The target is a bacterial STAS domain protein.

Target sequence: MLSPKVELRTEQGILYAEFWDCLRLDPAPVKDLLSKYKTAAAEGSRPDLIIDFSGVTFAGSAALSGFVNLQRTCRQNGGRILLCNLEPTVSEAFRLSRLDSMFSFVADPPAAFQALDA

Starting binder: SDDEAEDLQAFINIFKREKGLSFESTPPEEEDGEWEFEFDDPPTEEELRELLEVLIDGYRELQ

Folding the sequences together gives this model.
């Protein structure tokens, strides 16, 4: 377990990330996710990534920048990144920074898995 | 331009929101070209310095 914590695992053949104890999402868990994603992709995992934002109520500029780096890496591997379970304040942070065109937002994990048609 | 310009634009947009600034930014068409900024209100010297740092750090991150 990490503190601040992020878990990356495979669900239905797709990389799936959750944040633990990240009410305010700092940049460190996002950087850790990038590192875990790179390892999983290097080991041959399907390059798509679902990120579950359950429990996250705030994401500052440093965390948002971390997601830009993560999206770039995912795109370079030929994958898609989908974000789900965002509270309105968090989704607004992405939108106000004009990041919404760089990411795909879906309501919940079932919608994310269906969009990737595993 | 390529994926780097889009990612740098994203970093600029994050900075703009954080600082509450209102400006438009245009990426260079060529590698050795310049970013163009059109401010709605004149920025302070500190705000310009911080914007330059965003560009420098962004290029460093994206190599």
């Amino acid at each position: 377990m990490l503190s601040p914590k992020v878990e990356l695992r495979t669900e239905q053949g797709i990389l799936y990330a959750e944040f633990w104890d990240c009410l305010r999402l700092d940049p460190a868990p996002v950087k850790d996710l990038l590192s875990k994603y790179k390892t999983a992709a290097a080991e041959g995992s399907r390059p798509d990534l679902i990120i579950d934002f359950s429990g996250v109520t705030f994401a500052g500029s440093a965390a948002l920048s971390g997601f830009v780096n993560l999206q770039r890496t995912c795109r370079q591997n030929g994958g898609r990144i989908l974000l789900c379970n965002l509270e309105p304040t968090v989704s607004e942070a992405f939108r106000l920074s004009r990041l919404d065109s760089m990411f795909s937002f879906v309501a919940d994990p079932p919608a994310a898995f269906q969009a990737l048609d595993a | 331009s390529d994926d780097e310009a889009e990612d740098l634009q994203a970093f600029i947009n994050i900075f703009k929101r954080e600082k509450g600034l209102s400006f438009e930014s245009t990426p260079p068409e060529e590698e050795d070209g310049e970013w163009e900024f059109e401010f709605d209100d004149p920025p302070t010297e500190e705000e310009l310095r911080e914007l330059l740092e965003v560009l420098i750090d962004g290029y460093r991150e994206l190599q």

Every structure and outcome here comes from computational prediction and scoring, with nothing measured in an assay.

The first design swaps R to K at position 17, in the binder's first helix. The starting binder has no reliable placement on the target, so the contacts of R17 are unknown. Predicted affinity decreases. The lysine version cannot be placed reliably either, which leaves the loss unexplained, and the starting sequence remains the working design.

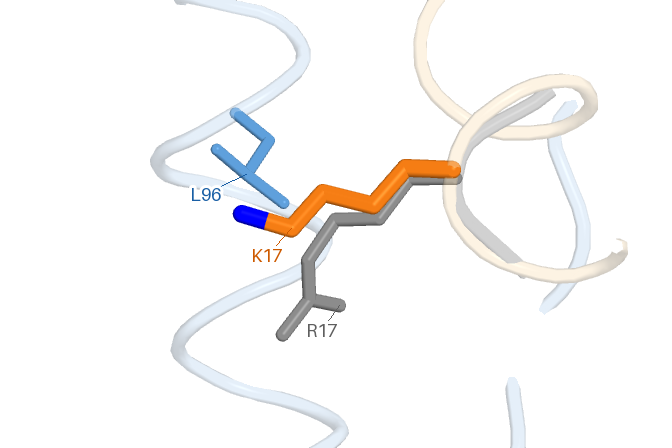
R to K at position 17 beside target L96, with the old binder laid onto the new pose, the old side chain in gray, the new one in orange and the target residue in blue. Throughout, dashed lines are the polar contacts of just the one model drawn; the text counts only contacts that most of the models share.

Next door, E to D at position 18 shortens an acidic side chain that likewise has no known partner. Predicted affinity is about unchanged. D18 rests against target S61, and keeping the negative charge may be why the swap is tolerated. It is not carried forward.

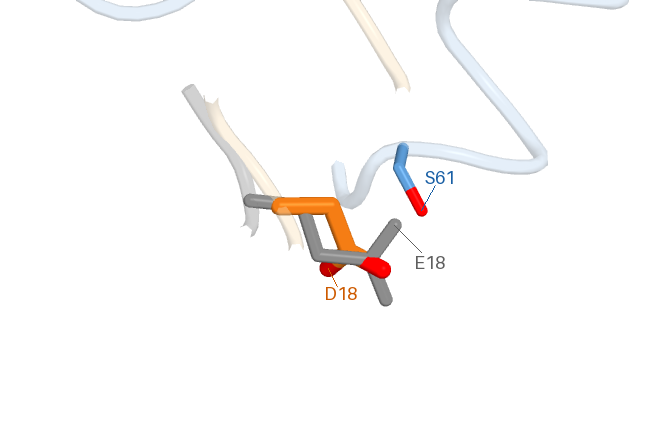
E to D at position 18, with target S61.

E to S at position 18 replaces the same glutamate with a small, neutral residue. This design is expected to be a weaker binder than the start. Its placement is uncertain, though the contrast with aspartate hints that the charge is useful.

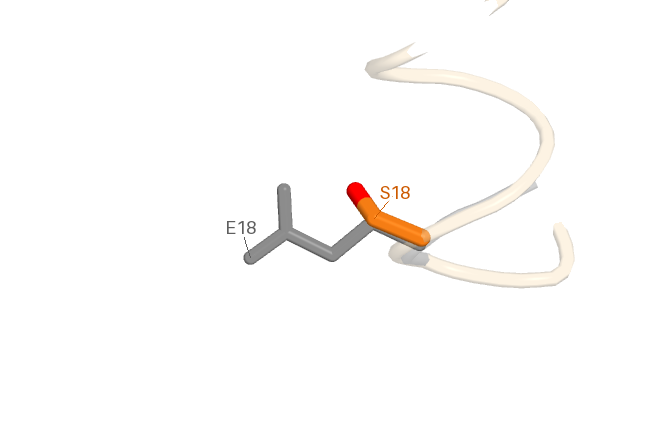
E to S at position 18, with the old binder laid onto the new pose and no target residue near enough to draw.

I to W at position 14 puts a large aromatic ring on the first helix, where the isoleucine has no assignable contacts. The swap is expected to hurt. No dependable binding arrangement emerges, so excess bulk is only a possible reason.

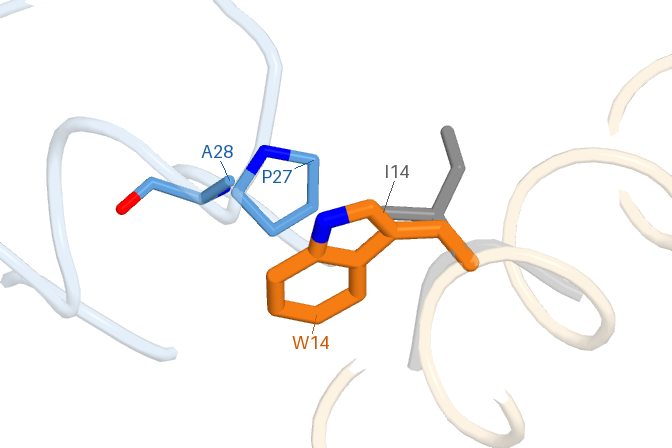
I to W at position 14 with target P27 and A28, the old binder overlaid on the new pose.

A turn earlier on the helix, F to S at position 11 removes an aromatic side chain whose partners are also undefined. The result is inferior by the score. The binder still has no settled position, and giving up hydrophobic surface may be the cost.

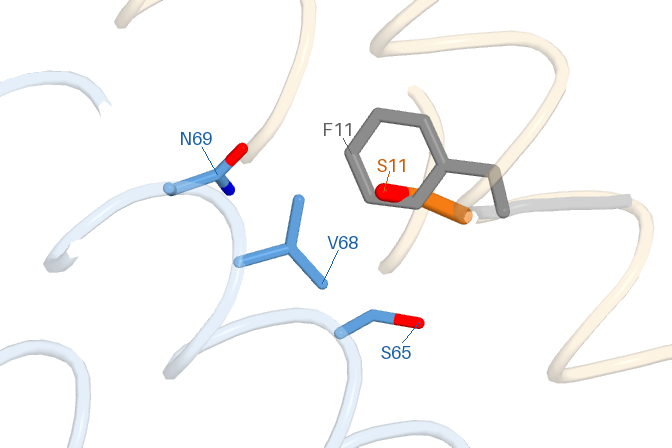
F to S at position 11, with target S65, V68 and N69.

E to H at position 18 trades the acid, still without known contacts, for an imidazole ring. Predicted affinity falls. No contacts can be trusted for H18, but like serine it lacks the negative charge, which could account for both results.

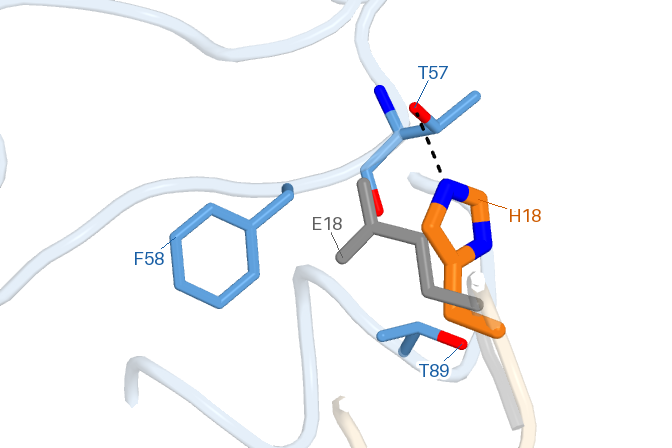
E to H at position 18 with target T57, F58 and T89, the old binder overlaid on the new pose.

F to L at position 11 exchanges the unplaced phenylalanine for a smaller side chain that is still hydrophobic. This design is expected to be a stronger binder. It takes up a defined position, with L11 against target S65 and V68. Leucine probably fits this patch of helix better than a rigid ring does, while supplying nonpolar surface that serine lacks. It becomes the working design.

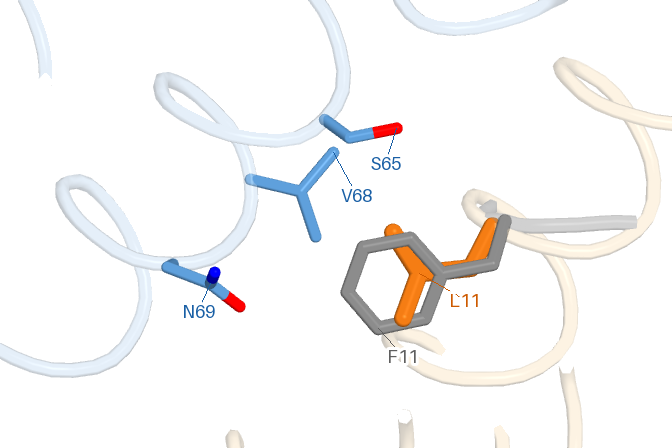
F to L at position 11, with target S65, V68 and N69.

On that background comes D to Q at position 7. In the working design, D7 lies against target R72 and forms salt bridges with both R72 and R75. Predicted affinity decreases sharply, and the binder loses its defined placement. Glutamine can form hydrogen bonds, but a neutral amide is probably a poor substitute for an acid shared by two arginines.

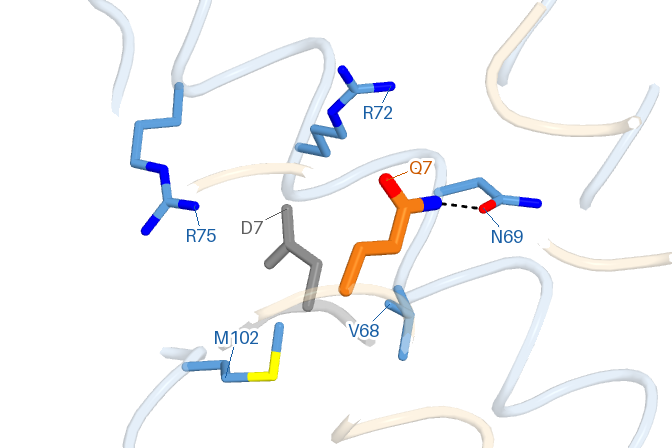
D to Q at position 7, with target V68, N69, R72, R75 and M102.

D to K at position 7 reverses the charge that pairs with those two arginines. The swap is expected to hurt badly, and the complex again becomes uncertain. Lysine would face like charges, although the glutamine result suggests that losing the acid is damaging enough.

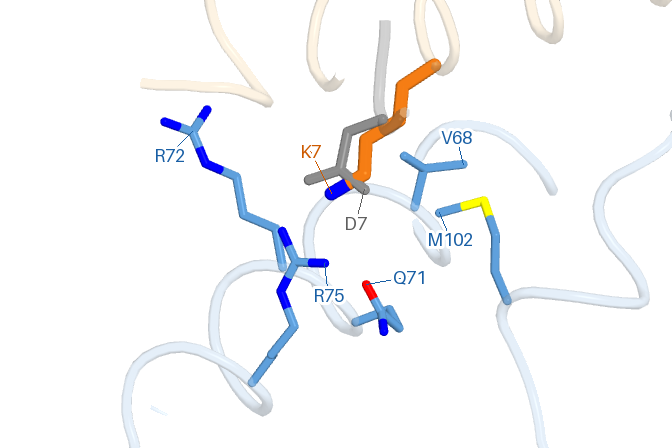
D to K at position 7, with target V68, Q71, R72, R75 and M102.

Near the start of the first helix, D to R at position 3 replaces an aspartate that makes a salt bridge with target R75. This design is expected to be a much weaker binder. It has no trustworthy placement, plausibly because an attraction to the target's arginines has turned into repulsion.

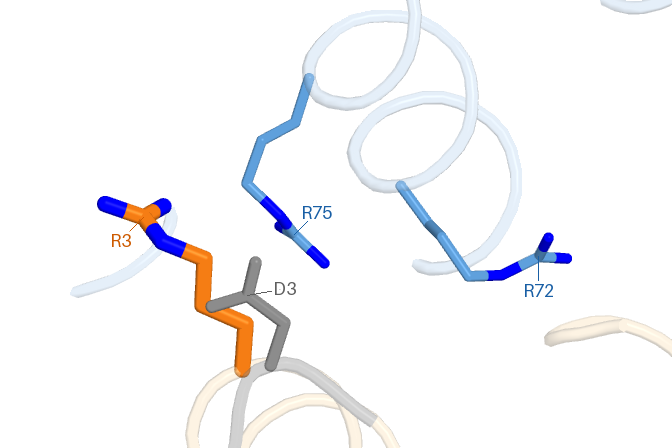
D to R at position 3, with target R72 and R75.

L to F at position 62 alters the binder's second helix, where L62 touches target N69 and R72 and makes a backbone hydrogen bond to R72. Predicted affinity increases. F62 lies against the same two residues, without that hydrogen bond, and binder E61 now contacts target N69. The broad ring may cover these side chains more fully than leucine does. The swap joins L11 in the working design.

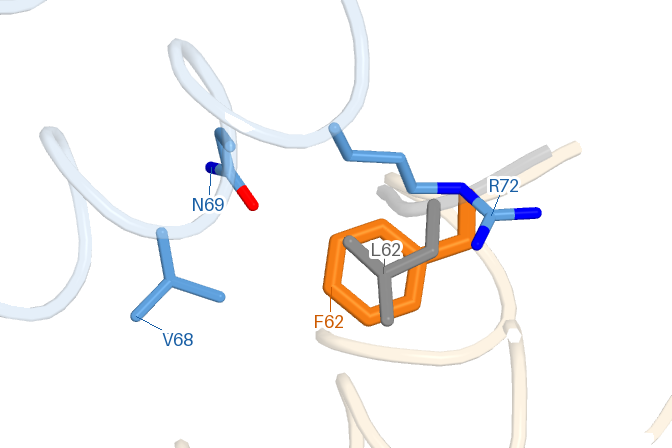
L to F at position 62, with target V68, N69 and R72.

D to E at position 3 keeps the charge and adds one methylene group. In the current working design, the salt bridge from D3 goes to target R72. The new design is far inferior by the score, and where it sits is no longer clear. With arginine also disfavored here, the position seems to need both the charge and the short reach of aspartate.

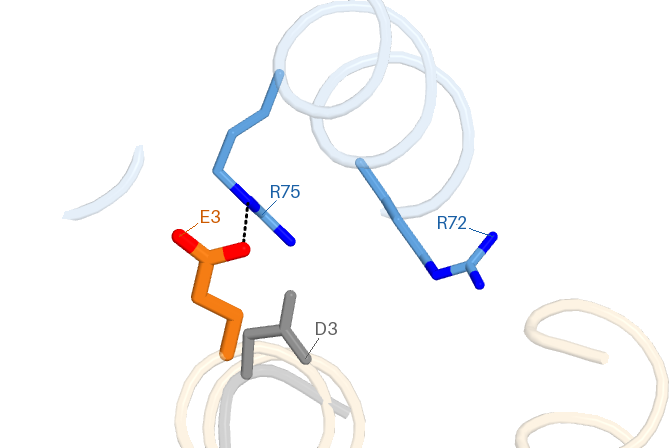
D to E at position 3, with target R72 and R75.

E to L at position 4 puts a hydrophobic residue in place of a glutamate that only grazes target R72. The swap is expected to help greatly. L4 packs against R72, binder D3 regains its salt bridge with target R75, and binder F62 gains a backbone hydrogen bond to R72, while binder E61 stops packing against target N69. Leucine probably covers the nonpolar stem of the arginine, whose charge already has acidic partners nearby. The working design now carries L4, L11 and F62.

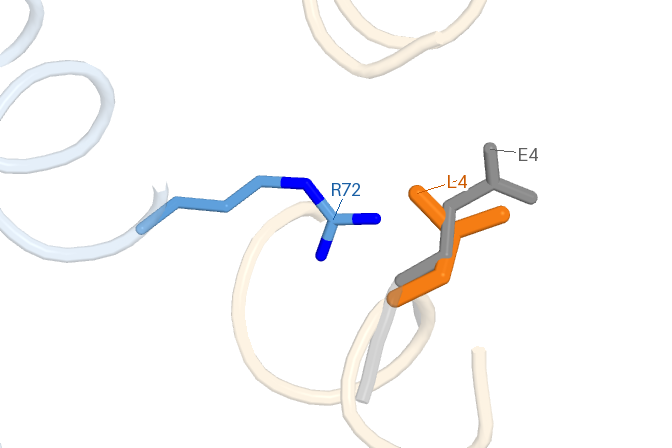
E to L at position 4, with target R72.

L to A at position 11 trims the side chain that sits on target S65 and V68 to a methyl group. Predicted affinity drops steeply, and the binder can no longer be placed with confidence. Alanine is likely too short to fill the space. Together with serine and phenylalanine, this points to a preference for a medium-sized hydrophobic residue.

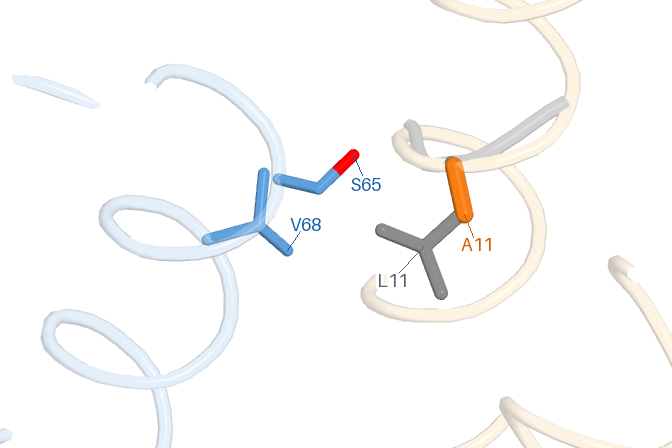
L to A at position 11 with target S65 and V68, the variant laid onto the earlier design's pose.

S to Y at position 1 enlarges a loop residue at the binder's tip that just brushes target R72. This design is expected to be a far weaker binder. Y1 finds no consistent partner, and the salt bridge between binder D3 and target R75 disappears. The ring may disturb the start of the helix, which serine can often cap, but the contacts do not establish this.

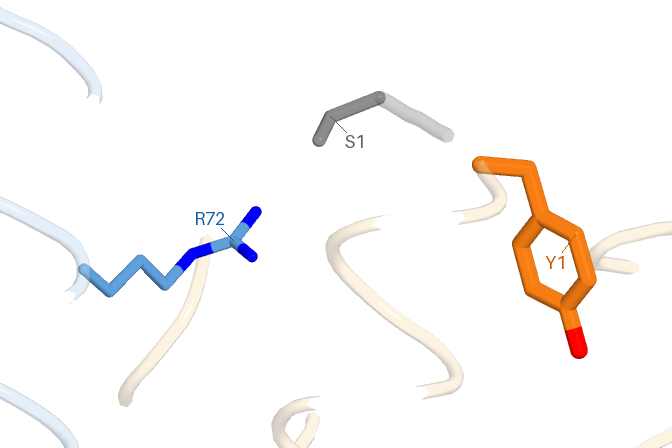
S to Y at position 1, with target R72.

A to L at position 10 adds bulk where the alanine nestles against target V68 and M102. There is a large decrease in predicted affinity. L10 touches target L99 and M102 but not V68, and binder N13 loses its contact with target R98. The larger side chain probably props the helix away from a surface that alanine lets it approach closely.

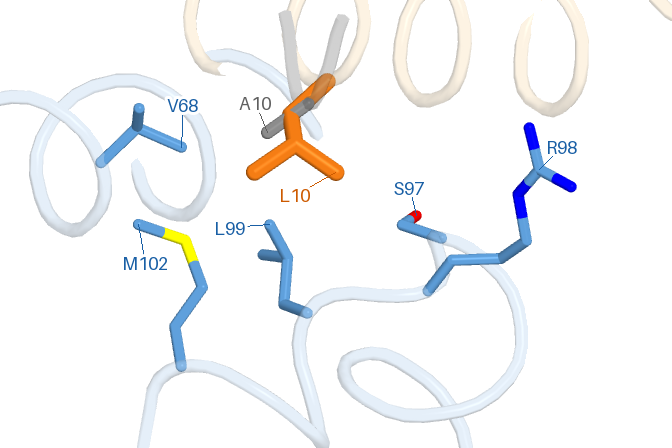
A to L at position 10, with target V68, S97, R98, L99 and M102.

I to T at position 14 keeps a branched side chain but makes it smaller and more polar. In the working design, I14 sits among target S61, L64, S65 and L99. The swap is expected to hurt severely, and no reliable complex remains. Threonine likely offers too little nonpolar surface to the two leucines, while the earlier tryptophan result suggests that shape matters too.

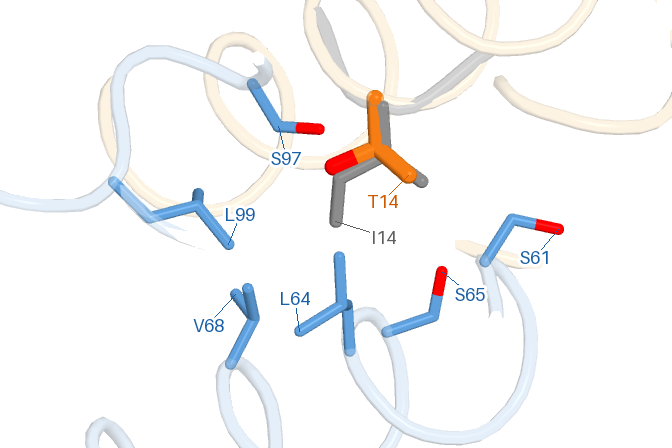
I to T at position 14 with target S61, L64, S65, V68, S97 and L99, the variant laid onto the earlier design's pose.

E to N at position 18 substitutes a shorter, neutral amide for a glutamate that now touches target S61 and hydrogen bonds to it. The design is inferior by the score. N18 still touches S61, but the hydrogen bond is gone. A carboxylate may be the better partner for that serine, in line with aspartate being tolerated on the starting binder while serine and histidine are not.

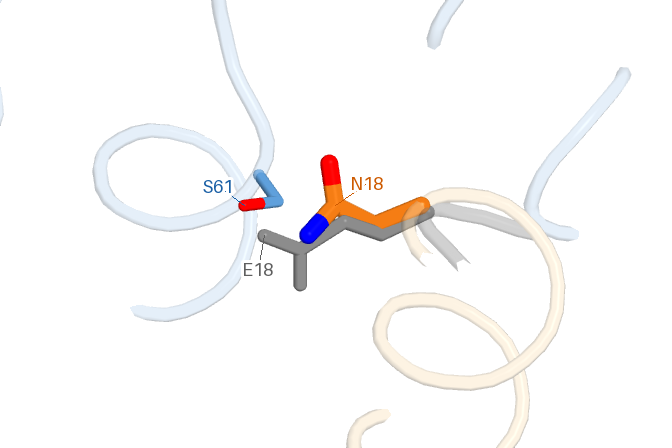
E to N at position 18, with target S61.

The best design overall combines E to L at position 4, F to L at position 11 and L to F at position 62. It is expected to be a much stronger binder than the start, and its interface is predicted with confidence.

Final binder: SDDLAEDLQALINIFKREKGLSFESTPPEEEDGEWEFEFDDPPTEEELRELLEVLIDGYREFQ

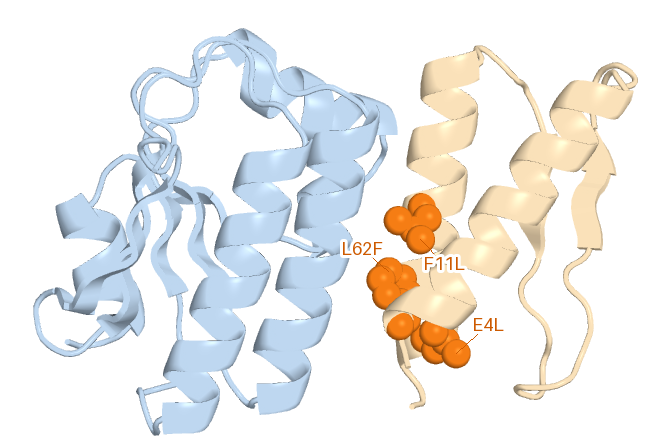
The whole final complex, with the target in pale blue, the binder in pale orange and the side chains that differ from the start as orange spheres.

For this target, the predictions favor a binder helix with acids at either end of a closely fitted hydrophobic stripe. At one end, binder D3 and D7 pair with the basic patch formed by target R72 and R75, while L4 packs against R72. From the second helix, the ring of binder F62 covers target V68, N69 and R72, and its neighbor E61 hydrogen bonds to N69.

In the middle, the favored residues are a small alanine at position 10 against target V68 and M102, leucine at 11 against S65 and V68, and isoleucine at 14 reaching L64 and L99. At the far end, the predictions prefer arginine over lysine at position 17, beside target L96, and an acid at 18 for target S61.

The swaps to avoid, judging by predicted affinity, are those that remove the negative charge at positions 3, 7 or 18, lengthen the acid at 3, add bulk at 1 or 10, or put small, polar or aromatic side chains at 11 or 14.